Mutations of a nanobody modelled against a Nocardia TetR family protein

The target was a TetR family transcriptional regulator C-terminal domain-containing protein from Nocardia.

Target sequence: MGPTATRVGGERLAAVIEKITASRPAQQWLDALIGWWVNALETSSFRTGCPIVGAALAESEPGVQAAAGAVFADWHEKLGSAMETAGLPAEESASLASFVFSAMEGAIVQARAMKSTQPLVDAQQQLGVLFDHYLGAAK

Starting nanobody, numbered sequentially rather than by an antibody scheme: QVQLQESGGGLVQAGGSLRLSCAVSGIINGKYSVYWYRQAPGKQRELVAIIYFNGGTKYADSAKGRFTISRDNTKNTVYLQMDNLKPEDTAVYYCNADYNGDYYWGQGTQVTVSS

Predicted complex (target, then binder):
Amino acid sequence: MGPTATRVGGERLAAVIEKITASRPAQQWLDALIGWWVNALETSSFRTGCPIVGAALAESEPGVQAAAGAVFADWHEKLGSAMETAGLPAEESASLASFVFSAMEGAIVQARAMKSTQPLVDAQQQLGVLFDHYLGAAK
Amino acid sequence: QVQLQESGGGLVQAGGSLRLSCAVSGIINGKYSVYWYRQAPGKQRELVAIIYFNGGTKYADSAKGRFTISRDNTKNTVYLQMDNLKPEDTAVYYCNADYNGDYYWGQGTQVTVSS
Repeated sequence: MGPTATRVGGERLAAVIEKITASRPAQQWLDALIGWWVNALETSSFRTGCPIVGAALAESEPGVQAAAGAVFADWHEKLGSAMETAGLPAEESASLASFVFSAMEGAIVQARAMKSTQPLVDAQQQLGVLFDHYLGAAK
Repeated sequence: QVQLQESGGGLVQAGGSLRLSCAVSGIINGKYSVYWYRQAPGKQRELVAIIYFNGGTKYADSAKGRFTISRDNTKNTVYLQMDNLKPEDTAVYYCNADYNGDYYWGQGTQVTVSS
């Protein structure tokens, strides 16, 4: 997978993030994102996950790694910007968006290996507490 | 072609009960979450209860202890059992499904609680 293919691979989730954050109340965003991955994993019988993780680990291909880094940054910015618009402070928005993707990517890796969506269910439960805290505080 | 159809609304006296149904068609072997919203005349639509794709549930403060959301996967239907109804529960109740990045609404069912 080359750098251009990595950027193109990232565009699908970027579009999903934009659609979810534009169409739903903020309290539903996490459920929508996690649910999208649950269905993707089950549809592929846990054979496919996030292609950007593989690109991020390609140590022998620095151009591919850099493209994966740019894809993660784009996802963080999109979700973080939506959180700011929903009323969260900028620093909390950036940090929470980064953490959401860190937790989701780790859960996807485990779900593939374990052939189980339980890591995503657990991530939803724990991230949900953080979402409710910050969205409730934002008024 | 995902479609949601609410039913079970009607007129009930305060203290009474109703069970709303949200029949979901067009989703086969997929997992989805269902949200019940309500909207009273002149008010904004508000969340009442959620059943997540994993079976977990969440309730608005106004619904806790009185309403129970549940799912029958064999009928592809989500229920909202509403007990100890109050006049302030009078509203059109809507179900909403979140599936595969898409967001679907039913047409609503009227609940009227008389004193």

None of these binders was made or assayed, and all structures and effects on binding are predictions.

The first mutant combined Y35T in CDR1 with N54W in CDR2, and its predicted binding was lower than that of the starting design. Binder Tyr35 had rested against target Gln28 and hydrogen-bonded to target Asp31, whereas threonine kept no stable contact. Trp54 retained the asparagine's contact with target Val121 and also reached Val38, but binder Ser33 lost its hydrogen bond to Asp31. The two mutations could not be judged separately from this mutant.

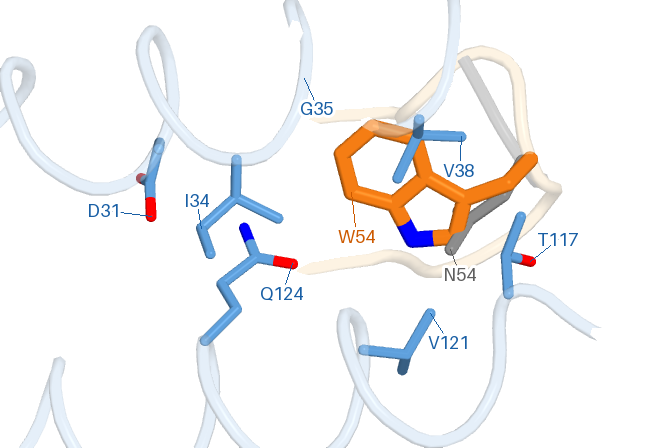
N54W near target Val38, Val121 and Gln124, with the earlier binder laid onto the new pose, the old side chain gray, the new one orange and target residues blue. Dashes in these pictures mark polar contacts in a single prediction; the text follows the consensus of the predictions, so the two can differ.

Y35T alone, again made on the starting design, reduced predicted binding. The short threonine only grazed target Gln28 and made no hydrogen bond to target Asp31, probably because it lacked the reach of tyrosine. This mutation could therefore have accounted for the double mutant's decline, leaving the effect of Trp54 unresolved.

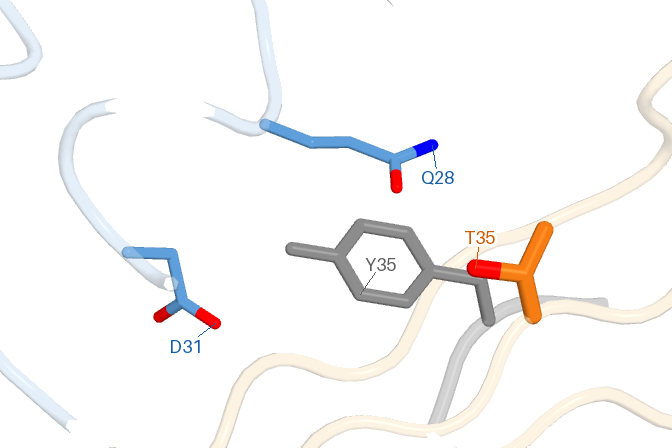
Y35T with target Gln28 and Asp31.

With N54K in CDR2, predicted affinity was lower. Lysine lay against target Val121 just as asparagine had, so the contacts did not explain the difference. One possible cost was placing a positive charge beside a hydrophobic residue without gaining a salt bridge.

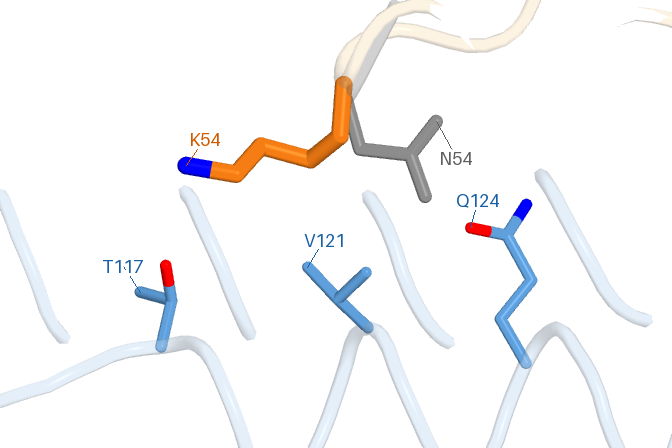
N54K with target Thr117, Val121 and Gln124.

Y103L in CDR3 left predicted binding essentially unchanged and was not retained. Leucine preserved the tyrosine's packing against target Ser23 and Arg24 but could not form its hydrogen bond to target Gln28. Binder Asp102 also lost a backbone hydrogen bond to Arg24. Neither those bonds nor an aromatic ring at position 103 appeared essential.

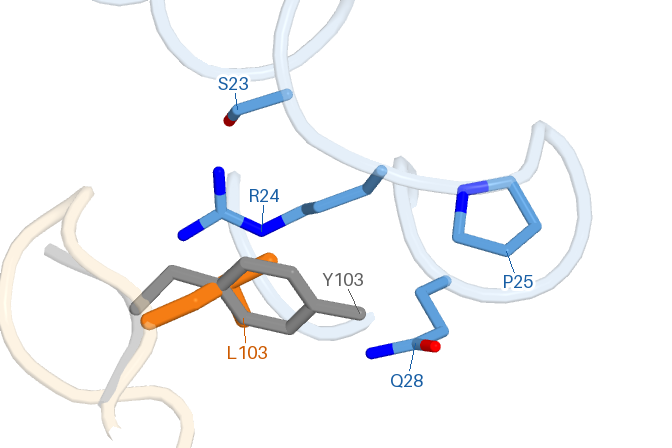
Y103L with target Ser23, Arg24, Pro25 and Gln28.

The CDR1 mutation Y35M was predicted to be harmful. Methionine was long enough to maintain the contact with target Gln28, but had no hydroxyl to offer target Asp31. Binder Lys31 also ceased to pack against target Glu42. Restoring length at position 35 thus seemed insufficient to replace tyrosine.

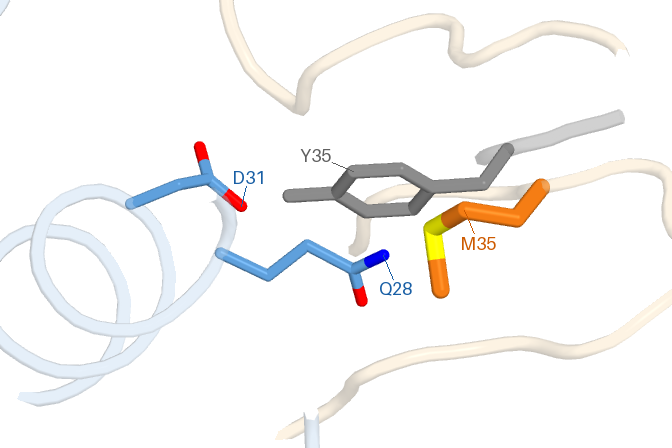
Y35M with target Gln28 and Asp31.

Y103G lowered predicted affinity. Without a side chain, this CDR3 position lost its contacts with target Ser23 and Gln28 and only brushed Arg24. Since leucine had been tolerated without the Gln28 hydrogen bond, the likely cause was the missing bulk against Ser23 and Arg24, perhaps together with the greater backbone flexibility of glycine.

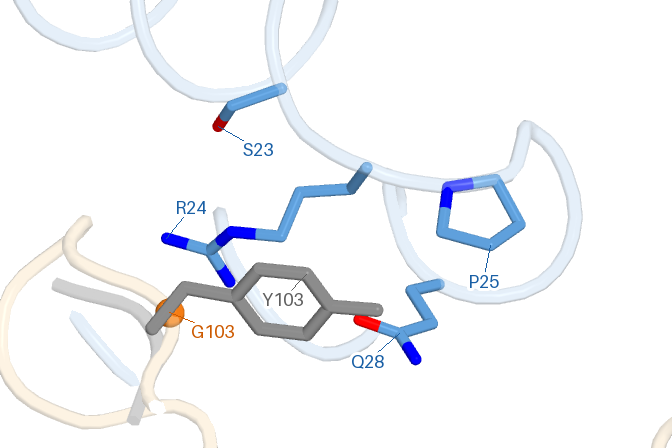
Y103G with target Ser23, Arg24, Pro25 and Gln28.

Predicted binding was reduced by Y35F, which removed only the tyrosine hydroxyl. The ring still lay against target Gln28, but the hydrogen bond to target Asp31 disappeared, and new contacts from binder Phe53 and Asn54 did not compensate. Threonine, methionine and phenylalanine had all lost this bond, suggesting that position 35 needed a donor long enough to reach the Asp31 carboxylate.

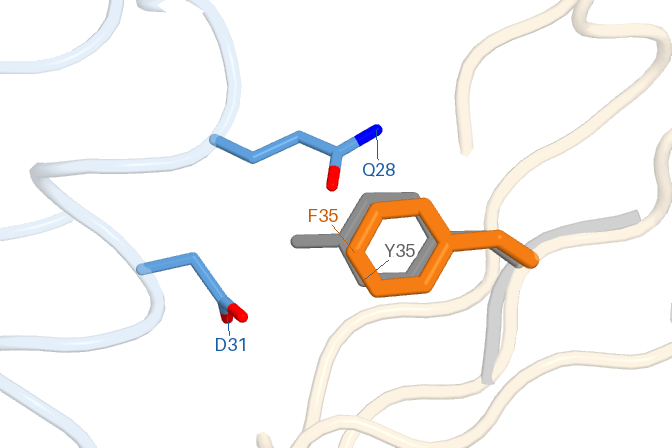
Y35F with target Gln28 and Asp31.

For F53E in CDR2, predicted affinity was far lower. Binder Phe53 had covered a largely nonpolar helical surface formed by target Ile34, Gly35, Val38 and Gln124. The glutamate mutant could not be placed reliably on the target, so its contacts were unknown. Exchanging the ring for a carboxylate probably removed a hydrophobic anchor and made burial at this site costly.

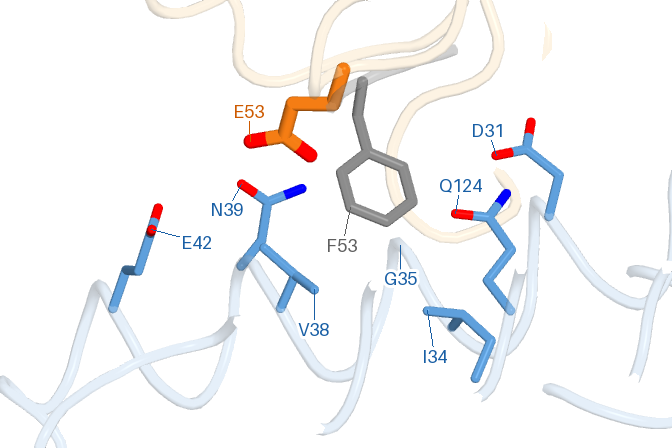
F53E laid onto the earlier design's pose, with target Ile34, Gly35, Val38 and Gln124.

N54P greatly reduced predicted binding. Proline still touched target Val121, but the neighboring binder Phe53 lost contact with target Ile34 and Gly35, and binder Lys31 lost its backbone hydrogen bond to target Asn39. The restricted backbone of proline may have reshaped CDR2 and displaced the adjacent aromatic side chain.

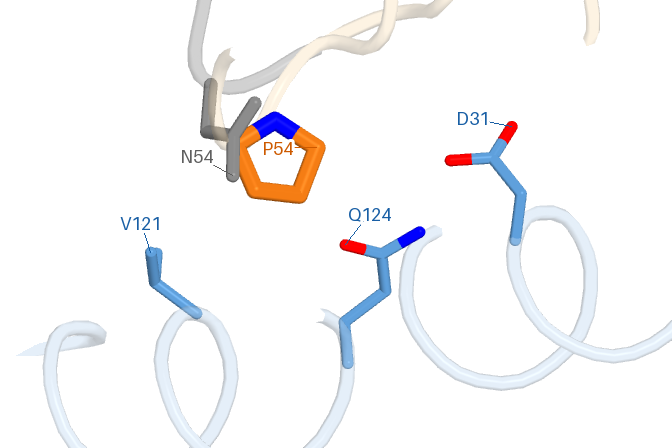
N54P with target Asp31, Val121 and Gln124.

D98T in CDR3 was predicted to be harmless, but brought no clear gain and was not kept. Binder Asp98 had formed a salt bridge with target Arg24 and touched Ala32, while lying close to the like charge of target Asp31. Threonine kept the Ala32 contact and hydrogen-bonded to Arg24. Relief of the repulsion may have offset the weaker, uncharged interaction with the arginine.

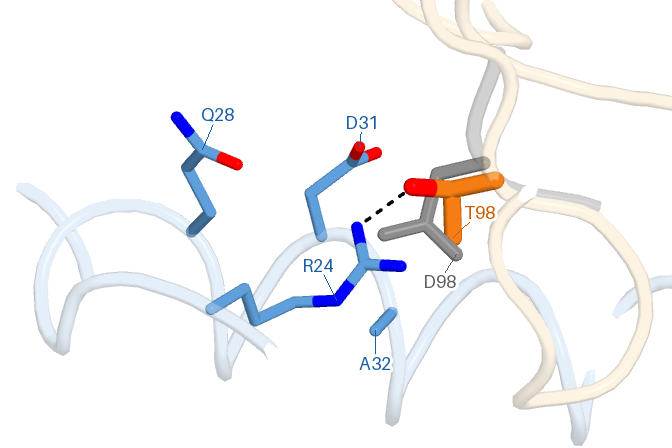
D98T with target Arg24, Gln28, Asp31 and Ala32.

K31L in CDR1 improved predicted binding, and this mutant replaced the starting sequence as the best design so far. Binder Lys31 had formed a salt bridge with target Glu42. Leucine gave this up but packed against target Val38, Asn39 and Glu42, preserving the backbone hydrogen bond to Asn39. Broader nonpolar contact was plausibly worth more than a charge pair at this site. Elsewhere, binder Tyr103 lost its hydrogen bond to target Gln28.

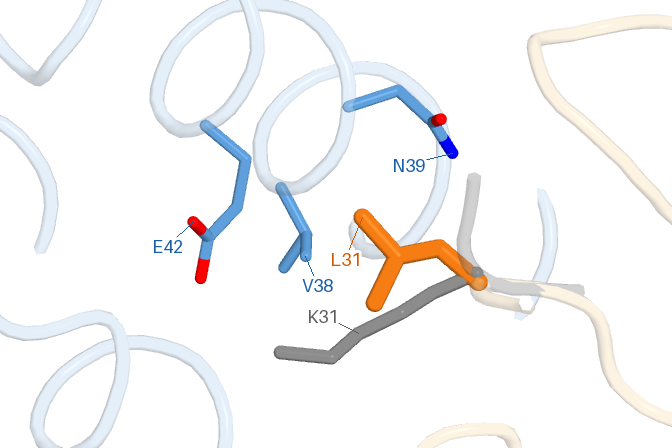
K31L with target Val38, Asn39 and Glu42.

On the K31L background, Y103Q left predicted affinity about the same and was not carried forward. Glutamine remained against target Arg24 but lost the tyrosine's contact with Ser23, and binder Asn96 lost a hydrogen bond to target Gln28. Together with the leucine and glycine results, this suggested that position 103 mainly needed enough side chain to cover Arg24.

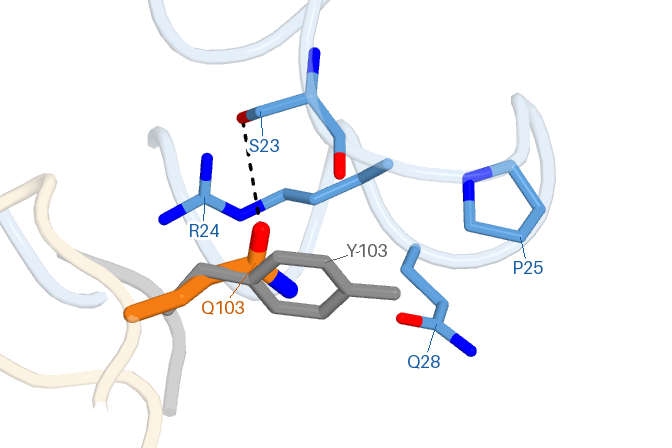
Y103Q with target Ser23, Arg24, Pro25 and Gln28.

Predicted affinity was higher with F53W, which joined K31L in the best design so far. Phenylalanine had contacted target Ile34, Val38 and Gln124 in this background. Tryptophan kept the first two contacts, extended to target Thr117 and Val121, and hydrogen-bonded to Gln124. The larger ring system seemed to fill the nonpolar surface more completely while supplying an NH donor, consistent with the poor predicted tolerance of glutamate here.

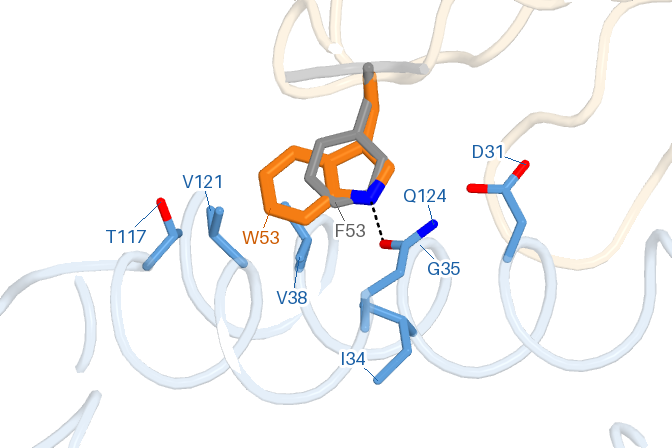
F53W with target Ile34, Val38, Thr117, Val121 and Gln124.

Y52E in CDR2 was predicted to be harmful relative to the K31L/F53W design. Binder Tyr52 had rested against target Asp31. Glutamate kept that contact and gained a hydrogen bond to target Gln124, but brought two negative charges together. Repulsion, along with loss of the ring, probably outweighed the new bond.

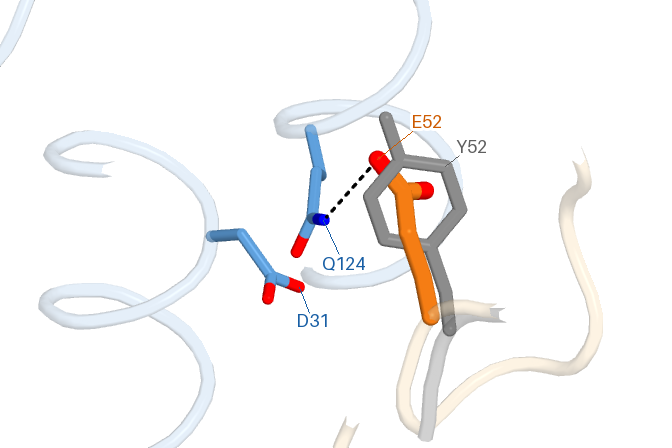
Y52E with target Asp31 and Gln124.

The CDR1 pair S33H and Y35T reduced predicted binding. Histidine touched target Asp31 without reproducing the serine's hydrogen bond, and Thr35 again made only marginal contact with target Gln28. Binder Tyr52 gained a hydrogen bond to Asp31, but the two original bonds were gone. Because Y35T alone had lowered predicted affinity earlier, the histidine's own effect remained uncertain.

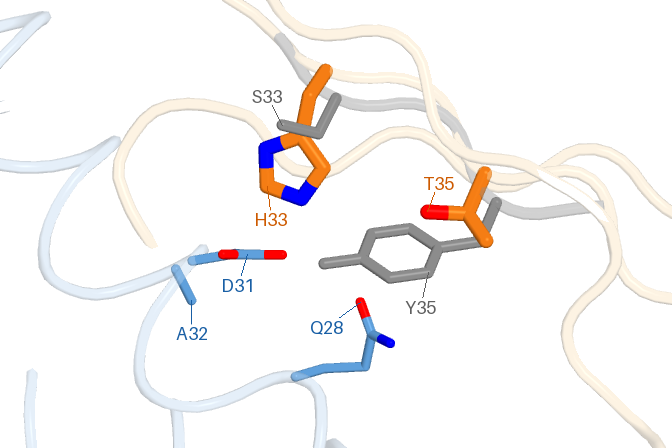
S33H and Y35T with target Gln28, Asp31 and Ala32.

With Y52L, predicted affinity was lower. Leucine contacted target Asp31 as tyrosine had, yet binder Ser33 and Tyr35 both lost their hydrogen bonds to that residue, and binder Lys58 switched its salt bridge from target Asp132 to Asp31. An uncharged replacement thus also fared worse, suggesting that Tyr52 helped to position the surrounding polar contacts.

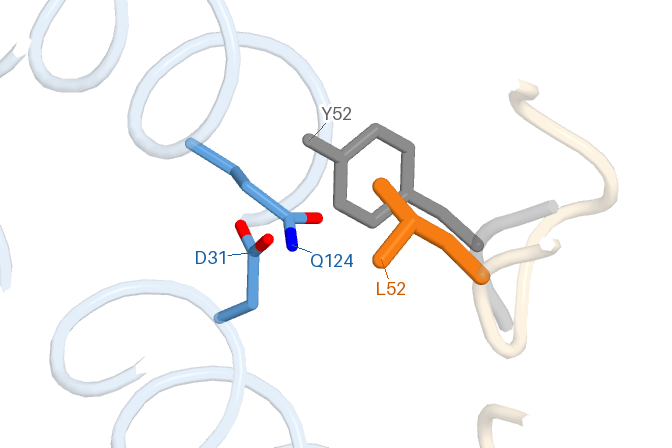
Y52L with target Asp31 and Gln124.

N54Y in CDR2 and D98E in CDR3 together improved predicted binding, and both were added to the best design so far. Whereas asparagine had touched only target Val121, Tyr54 also lay against Gln124 and Gln125. The longer Glu98 preserved the salt bridge with target Arg24 and the contact with Ala32, and no longer sat close to target Asp31. Binder Gly101 gained a backbone hydrogen bond to target Lys19. Wider packing and reduced repulsion were both plausible contributors, but neither mutation was examined alone.

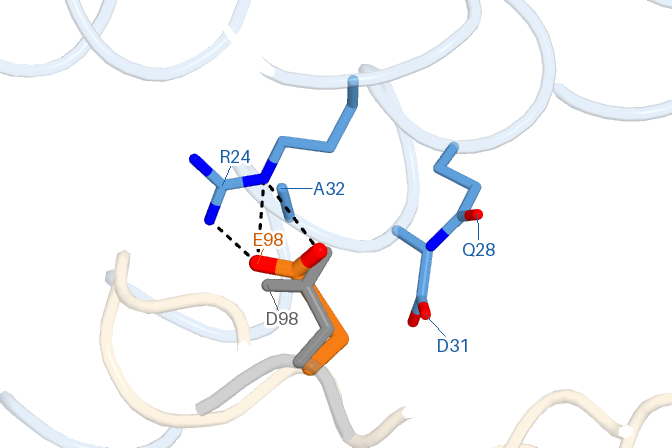
D98E with target Arg24, Gln28, Asp31 and Ala32.

S33P in CDR1 sharply lowered the predicted affinity of that design. Proline lacked the serine hydroxyl that had bonded to target Asp31 and made no lasting contact with the target. Although binder Tyr52 gained a hydrogen bond to Asp31, binder Leu31 no longer packed against target Asn39, and binder Trp53 lost both its contact with target Ile34 and its bond to Gln124. These wider losses suggested a backbone disturbance beyond the one missing bond.

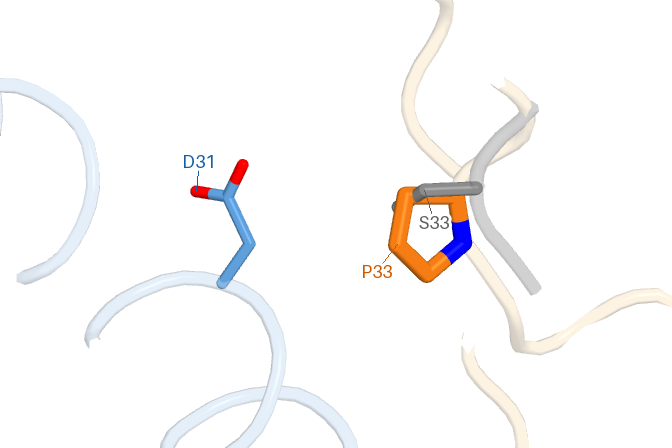
S33P with target Asp31.

The best design overall carried K31L, F53W, N54Y and D98E. Its predicted binding was greatly improved over the starting nanobody, and its interface was modelled with confidence.

Final sequence: QVQLQESGGGLVQAGGSLRLSCAVSGIINGLYSVYWYRQAPGKQRELVAIIYWYGGTKYADSAKGRFTISRDNTKNTVYLQMDNLKPEDTAVYYCNAEYNGDYYWGQGTQVTVSS

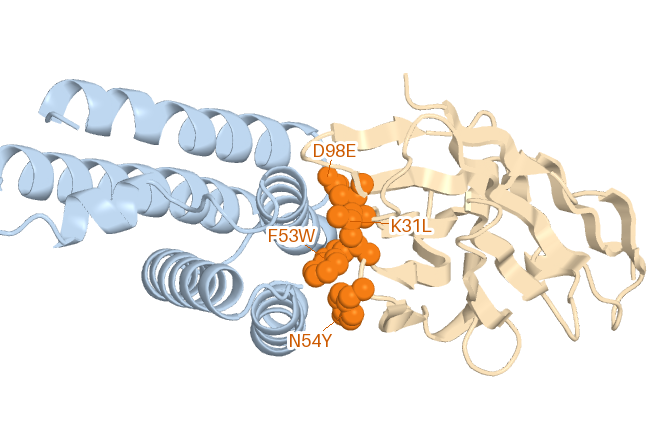
The whole final complex, with the target pale blue, the binder pale orange and the side chains that differ from the start as orange spheres.

For this target, the predictions favored a large aromatic side chain at binder position 53, where tryptophan covered target Ile34, Val38, Thr117, Leu120 and Val121 and bonded to Gln124. They preferred leucine to lysine at position 31, against target Val38, Asn39 and Glu42. Around target Asp31, they favored hydrogen bonds from binder Ser33 and Tyr35, with the Tyr52 ring alongside. Binder Tyr54 along target Val121, Gln124 and Gln125, and binder Glu98 opposite target Arg24, were supported only as a pair. Position 103 accepted tyrosine, leucine or glutamine against Arg24. The final model also retained salt bridges from binder Lys58 to target Asp132 and from binder Asp102 to target Lys19, neither of which was probed by mutating those residues. The predictions disfavored glutamate at binder positions 52 and 53, leucine at 52, lysine at 54, glycine at 103, loss of the Tyr35 hydroxyl, and proline at 33 or 54.